Interviewer: The target is a Sel1 repeat family protein from Morganella: MQNIELLNIKAIQGETNAQFLLGTLYLTGRYGVKKDIEKGKYYLRIAAGKGDSDAKRFLALQYYNEKDYIEFLTLFYEYCRDIIEQSAE

The starting binder is an antibody Fv: VH: EVQLVESGGGLVQPGRSLRLSCTTSGFTFSNYQMSWFRQAPGKGLEWVGFIQNEYLSYTAEYAAFVKGRFTISRDDSRSIAYLQMTSLKPEDTAVYYCSRENFRFFYYDYWGQGTLVTVSS VL: DILMTQTPLSLSVTPGQPASISCKSSQSLNQGDPFTYLYWYLQKPGQSPQLLIYEVSYRLSGVPERFSGSGSGTDFTLKIRRVEAEDVGVYYCMQDKDHRPTFGQGTKVEIK

Where do they meet?

Designer: On a mostly helical surface, plus a target loop bearing Arg30 and Tyr31. Binder residues take H: or L: for heavy or light, numbered sequentially along each chain; unprefixed residues are the target's. All structures and binding outcomes here are computed, not measured.

Interviewer: Call the best design so far the parent. L:Phe35 rests on Thr28 and Phe58, L:Pro34 skims the surface around Thr28 and Asn65, and L:Tyr58 grazes Arg57. Gain, loss or no change from L:p.Pro34Lys, L:p.Phe35Ile and L:p.Tyr58Phe?

Designer: No change is predicted, so the parent stays. All three new residues make only glancing contact, while H:Phe105 settles against Asp54 and Phe58, perhaps compensating.

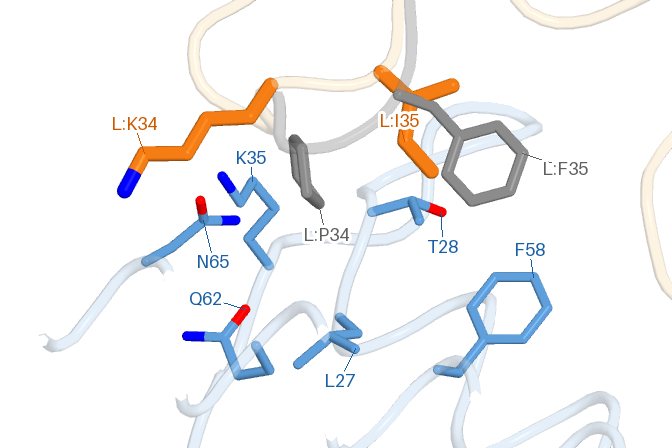
L:p.Pro34Lys and L:p.Phe35Ile near Thr28, Phe58 and Asn65, with old side chains gray, new ones orange and target residues blue. Each close-up shows one of several predicted models, with close polar atoms joined by dashes; the text counts only contacts that most of the models share.

Interviewer: H:Phe105 brushes Asp54 and Arg57; L:Tyr37 leans on Arg30, which L:Lys97 just reaches. Might a mutant with H:p.Phe105Gly, L:p.Tyr37Leu and L:p.Lys97Met be expected to bind more poorly?

Designer: No; binding should be similar. Leucine keeps the Arg30 packing, while glycine and methionine give up contacts that were already marginal.

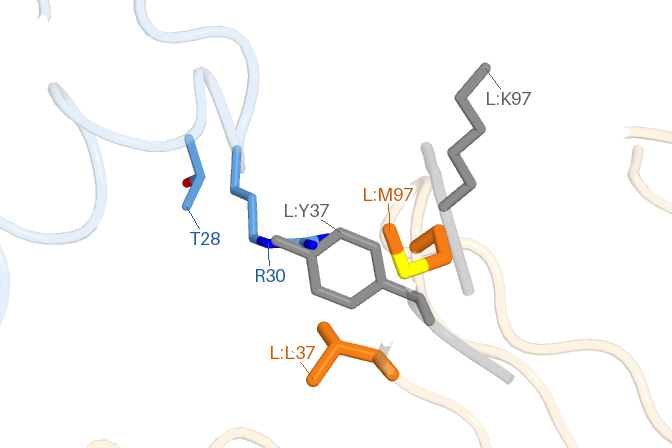
L:p.Tyr37Leu and L:p.Lys97Met beside Thr28 and Arg30.

Interviewer: L:Asp33 grazes Thr28 and Lys35, and L:Glu55 grazes Arg57. True or false: L:p.Asp33Leu with L:p.Glu55Lys makes a weaker binder.

Designer: False; predicted binding barely shifts. Leucine finds no lasting partner, lysine skims Phe58, and L:Gly32 loses its backbone hydrogen bond to Lys35. Neither acid seems essential in this parent.

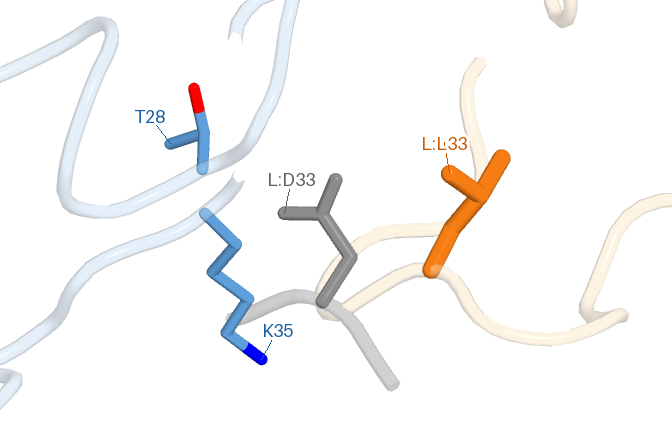
L:p.Asp33Leu beside Thr28 and Lys35.

Interviewer: H:Gln33 hydrogen-bonds to Tyr31, H:Glu54 lies against Leu6, and L:Phe35 covers Thr28 and Phe58. With H:p.Gln33Ile, H:p.Glu54Trp and L:p.Phe35Arg, would binding get stronger?

Designer: No, it is expected to stay about the same. Isoleucine meets Tyr31, tryptophan spans Leu6 and Lys10, and arginine retains Phe58. The added packing may just offset the lost hydrogen bond.

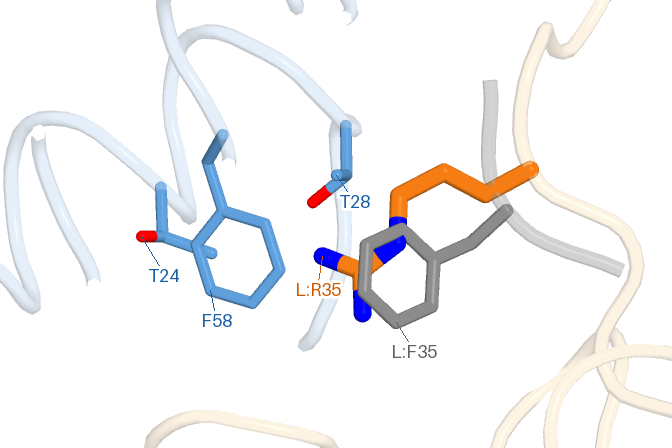
L:p.Phe35Arg with Thr24, Thr28 and Phe58.

Interviewer: H:Arg104 forms salt bridges with Asp52 and Asp54, hydrogen-bonds to Asn17 and rests on Phe20. H:Thr59 brushes Gln2, as L:Asp33 does Thr28 and Lys35. Is the mutant with H:p.Thr59Tyr, H:p.Arg104Thr and L:p.Asp33Ser worse at binding than the parent?

Designer: Yes, it is predicted to be worse. Tyrosine packs against Gln2, and serine stays peripheral. Threonine keeps Phe20 and hydrogen-bonds to Asp54, but, short and neutral, it cannot replace the salt bridges. That is the likeliest cause, though not an isolated one.

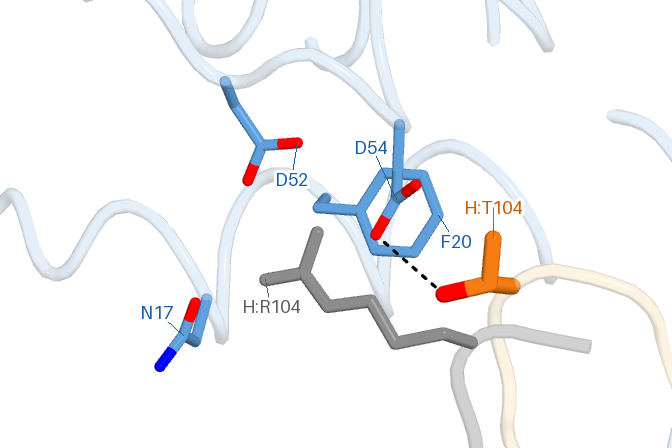
H:p.Arg104Thr among Asn17, Phe20, Asp52 and Asp54.

Interviewer: The parent keeps that arginine network, with H:Phe106 against Arg30 and L:Glu55 just reaching Arg57. Gain, loss or no change from H:p.Arg104Leu, H:p.Phe106His and L:p.Glu55Ile?

Designer: A predicted loss. Leucine contacts Phe20, Asp54, Arg57 and Phe58, histidine stays on Arg30, and isoleucine disengages. Both mutants lacking H:Arg104 fare worse, suggesting that packing cannot stand in for a positive charge beside two aspartates.

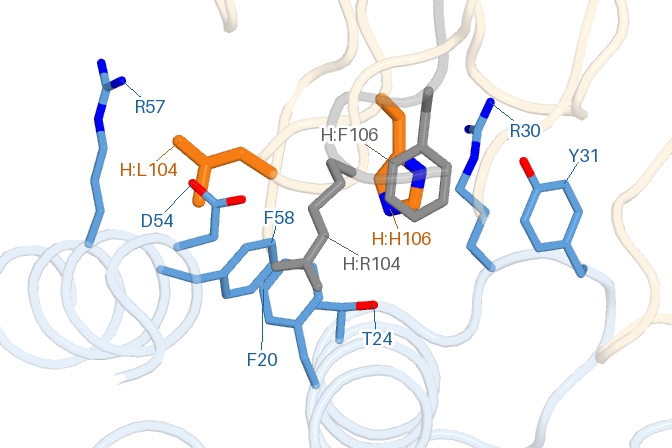
H:p.Arg104Leu and H:p.Phe106His with Phe20, Arg30, Asp54 and Phe58.

Interviewer: H:Phe105 only skims Asp54 and Arg57. Might H:p.Phe105Ile alone be expected to weaken binding?

Designer: No; binding should be similar. Isoleucine brushes Arg57. As with glycine earlier, the ring looks dispensable.

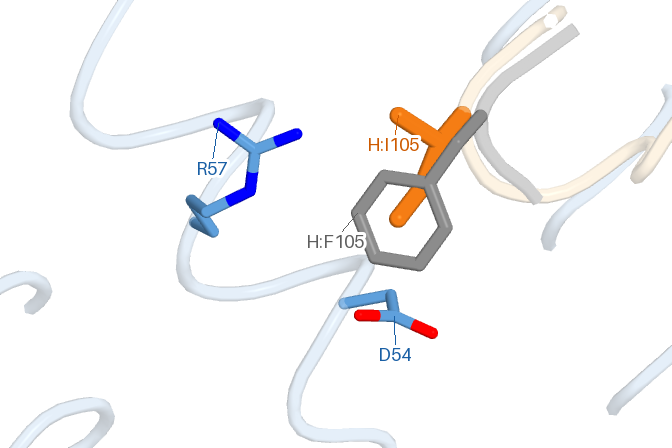
H:p.Phe105Ile beside Asp54 and Arg57.

Interviewer: L:Phe35 still sits on Thr28 and Phe58, and L:Glu55 at the edge of Arg57. True or false: L:p.Phe35Gly with L:p.Glu55Leu makes a weaker binder.

Designer: False; computed binding hardly moves. Neither replacement holds a contact, but H:Phe105 picks up Asp54 and Phe58, and H:Phe106 reaches Leu25, possibly making up the difference.

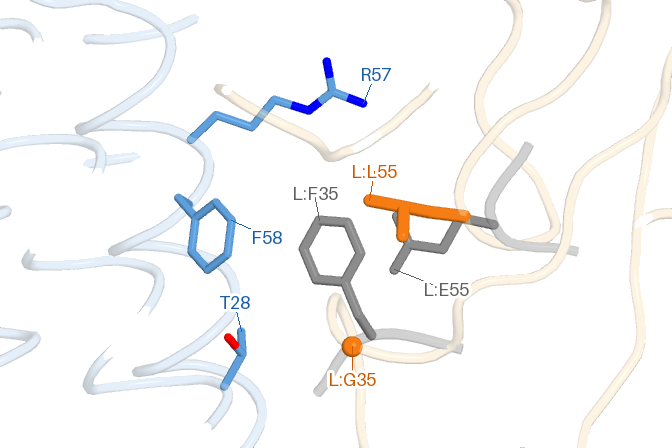
L:p.Phe35Gly and L:p.Glu55Leu with Thr28, Arg57 and Phe58.

Interviewer: Take H:Phe106 on Arg30, L:Phe35 on Thr28 and Phe58, and L:Pro34, loosely around Thr28. With H:p.Phe106Leu, L:p.Pro34Ser and L:p.Phe35Ser, would binding get stronger?

Designer: No, modelled binding stays about level, and the starting design remains the parent. Leucine lies against Arg30 and Tyr31, so an aliphatic group apparently serves there. L:Ser34 grazes Thr28 and Lys35, while L:Ser35 has no stable partner.

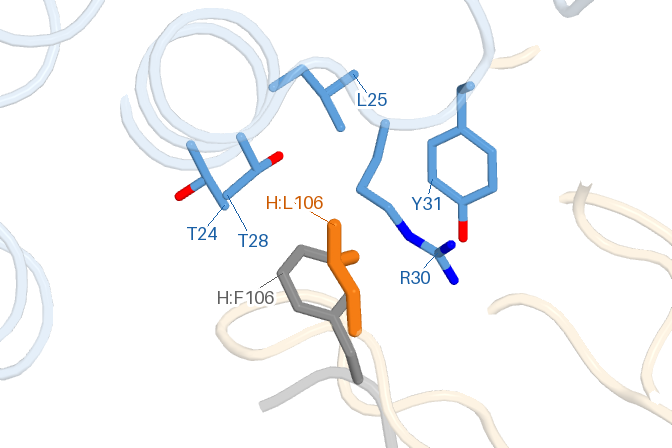
H:p.Phe106Leu near Thr28, Arg30 and Tyr31.

Interviewer: H:Tyr55 nestles among Leu7, Lys10, Ala18 and Leu21 and hydrogen-bonds to Glu15. Is the H:p.Tyr55Trp mutant worse at binding than the parent?

Designer: No, it is predicted to be better, and becomes the parent. Tryptophan gives up the Glu15 bond and covers Leu6, Leu7, Asn17, Ala18 and Leu21. Nearby, H:Leu56 and H:Ser57 gain hydrogen bonds to Gln2 and Asn3. This lone substitution earns the credit, probably because the broader ring suits a largely hydrophobic patch.

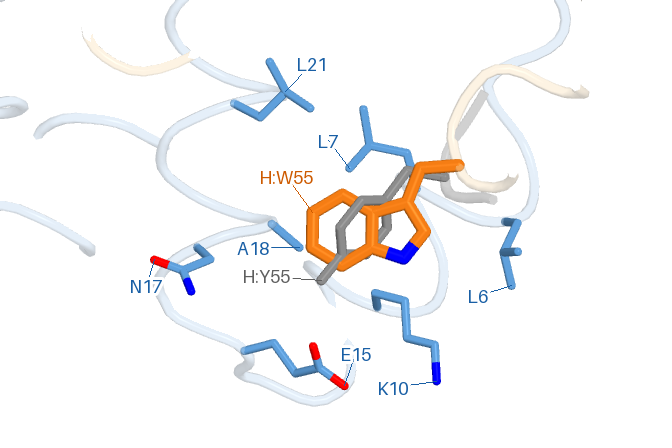
H:p.Tyr55Trp among Leu6, Leu7, Glu15, Ala18 and Leu21.

Interviewer: Now H:Glu101 forms a salt bridge with Arg30 and a hydrogen bond to Tyr31, and L:His99 presses against both. Gain, loss or no change from H:p.Glu101Met with L:p.His99Gly?

Designer: A predicted gain, and both carry forward. The new residues only brush Arg30 and Tyr31, while H:Gln33 hydrogen-bonds to Tyr31 and H:Phe50 packs against it. Less crowding, or avoiding the cost of burying a charge, might help, but the contacts do not clearly explain the gain or show which substitution matters.

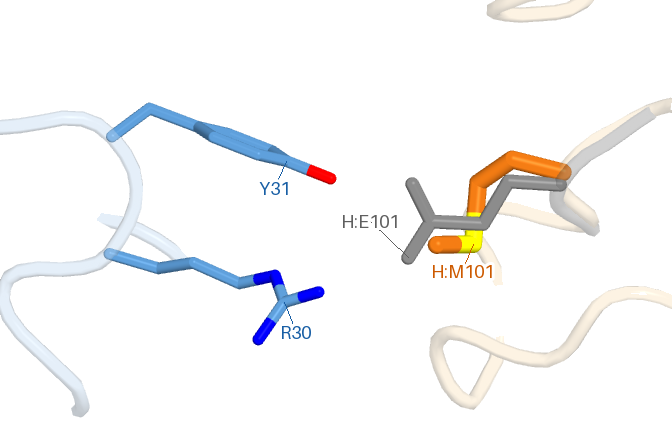
H:p.Glu101Met beside Arg30 and Tyr31.

Interviewer: In this parent, L:Pro34 rests on Leu61 and Gln62, and L:Phe35 on Phe58. Might L:p.Pro34Phe with L:p.Phe35Ile be expected to bind more poorly?

Designer: No; binding should be similar. Phenylalanine reaches Leu27, Leu61 and Asn65, and isoleucine keeps Phe58. H:Leu56 and H:Phe105 lose packing, perhaps cancelling any benefit.

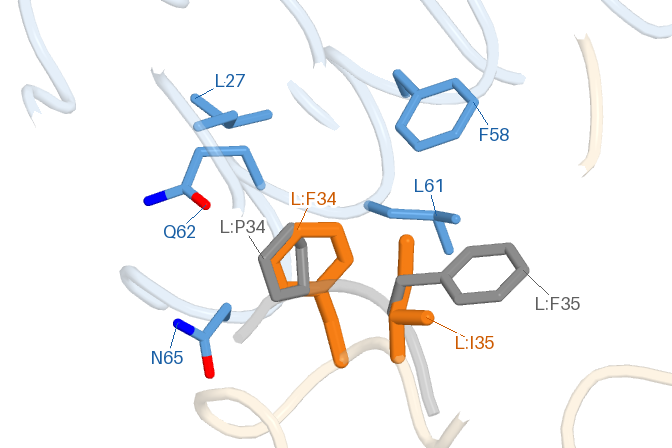
L:p.Pro34Phe and L:p.Phe35Ile with Leu27, Phe58, Leu61 and Asn65.

Interviewer: H:Phe50 contacts Tyr31, H:Ser57 hydrogen-bonds to the Asn3 backbone, and L:Tyr58 lies along Arg57. True or false: H:p.Phe50Tyr, H:p.Ser57Thr and L:p.Tyr58Phe make a weaker binder.

Designer: False; predicted binding barely shifts. Both rings keep their partners, and threonine stays against Asn3 while hydrogen-bonding to Gln2. These conservative substitutions seem to do much the same jobs.

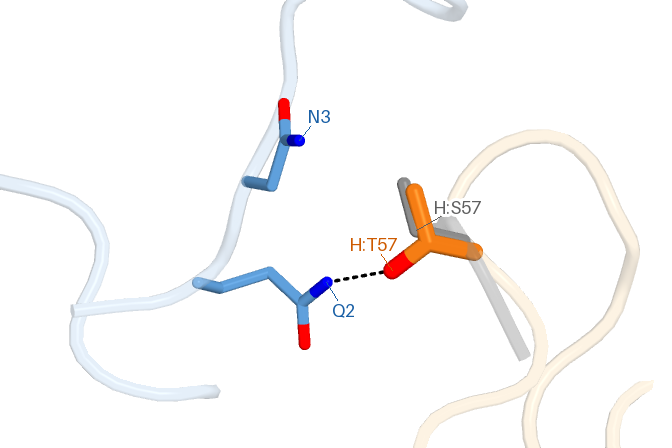
H:p.Ser57Thr beside Gln2 and Asn3.

Interviewer: L:Asp96 holds Arg30 through a salt bridge and a backbone hydrogen bond. L:Pro34 meets Leu61 and Gln62, and L:Tyr58 meets Arg57. With L:p.Pro34Val, L:p.Tyr58Trp and L:p.Asp96Tyr, would binding get stronger?

Designer: No, it is expected to weaken, so the parent stands. Valine and tryptophan preserve the old contacts. Tyrosine keeps the backbone bond, packs against Arg30 and hydrogen-bonds to Tyr31, but carries no charge. With H:Glu101 already gone, Arg30 loses its remaining salt bridge, the probable cause among these three changes.

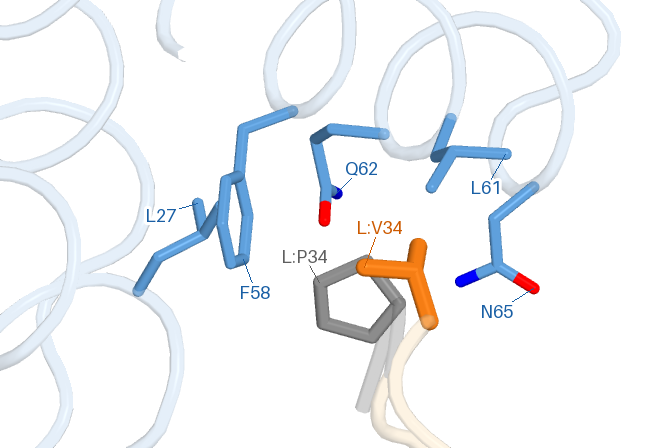
L:p.Pro34Val near Leu27, Leu61 and Gln62.

Interviewer: H:Ser57 bonds to Asn3, L:Phe35 rests on Phe58, and L:Tyr37 on Arg30. Is the mutant with H:p.Ser57Gly, L:p.Phe35Val and L:p.Tyr37Trp worse at binding than the parent?

Designer: No, it is predicted to be better, and all three are kept. Valine retains Phe58, glycine only grazes Asn3, and tryptophan skims Thr28 and Arg30. Elsewhere, H:Thr59 and H:Glu61 engage Gln2, and L:Pro34 settles onto Thr28. The binder may seat itself differently, but no single substitution can be credited.

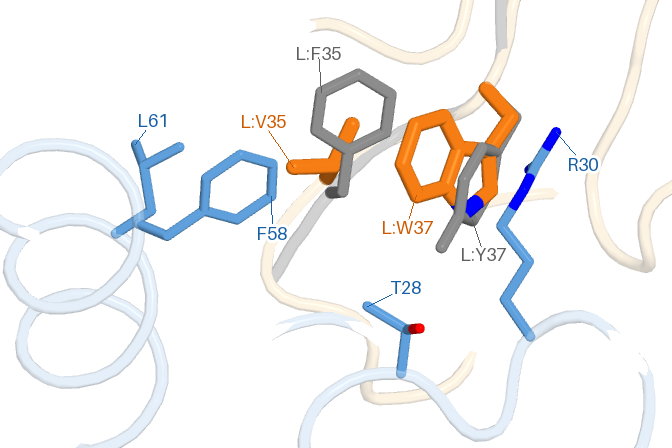
L:p.Phe35Val and L:p.Tyr37Trp with Thr28, Arg30, Phe58 and Leu61.

Interviewer: Which design comes out best overall?

Designer: That mutant, which combines H:p.Tyr55Trp, H:p.Ser57Gly, H:p.Glu101Met, L:p.Phe35Val, L:p.Tyr37Trp and L:p.His99Gly. It is predicted to bind far better than the start, with a confidently modelled interface.

Its sequence is: VH: EVQLVESGGGLVQPGRSLRLSCTTSGFTFSNYQMSWFRQAPGKGLEWVGFIQNEWLGYTAEYAAFVKGRFTISRDDSRSIAYLQMTSLKPEDTAVYYCSRMNFRFFYYDYWGQGTLVTVSS VL: DILMTQTPLSLSVTPGQPASISCKSSQSLNQGDPVTWLYWYLQKPGQSPQLLIYEVSYRLSGVPERFSGSGSGTDFTLKIRRVEAEDVGVYYCMQDKDGRPTFGQGTKVEIK

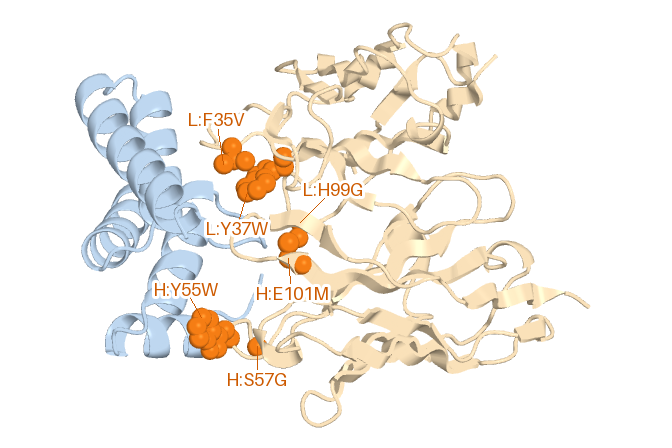
The whole final complex, with the target pale blue, the binder pale orange and side chains that differ from the start as orange spheres.

Interviewer: What does this target want from a binder?

Designer: The predictions favor a broad aromatic, H:Trp55, against Leu6, Leu7 and Ala18. They also favor two charged anchors, both inferred from combined substitutions: H:Arg104 for Asp52 and Asp54, and L:Asp96 for Arg30. Around Tyr31, they prefer H:Met101 paired with the small L:Gly99, with H:Gln33 hydrogen-bonding and H:Phe50 and H:Phe103 packing. L:Pro34 and the phenylalanines originally at L:35 and H:105 tolerate varied replacements, so extra bulk there appears unnecessary. What the predictions disfavor is trading either charged anchor for a neutral side chain, even one that makes new contacts.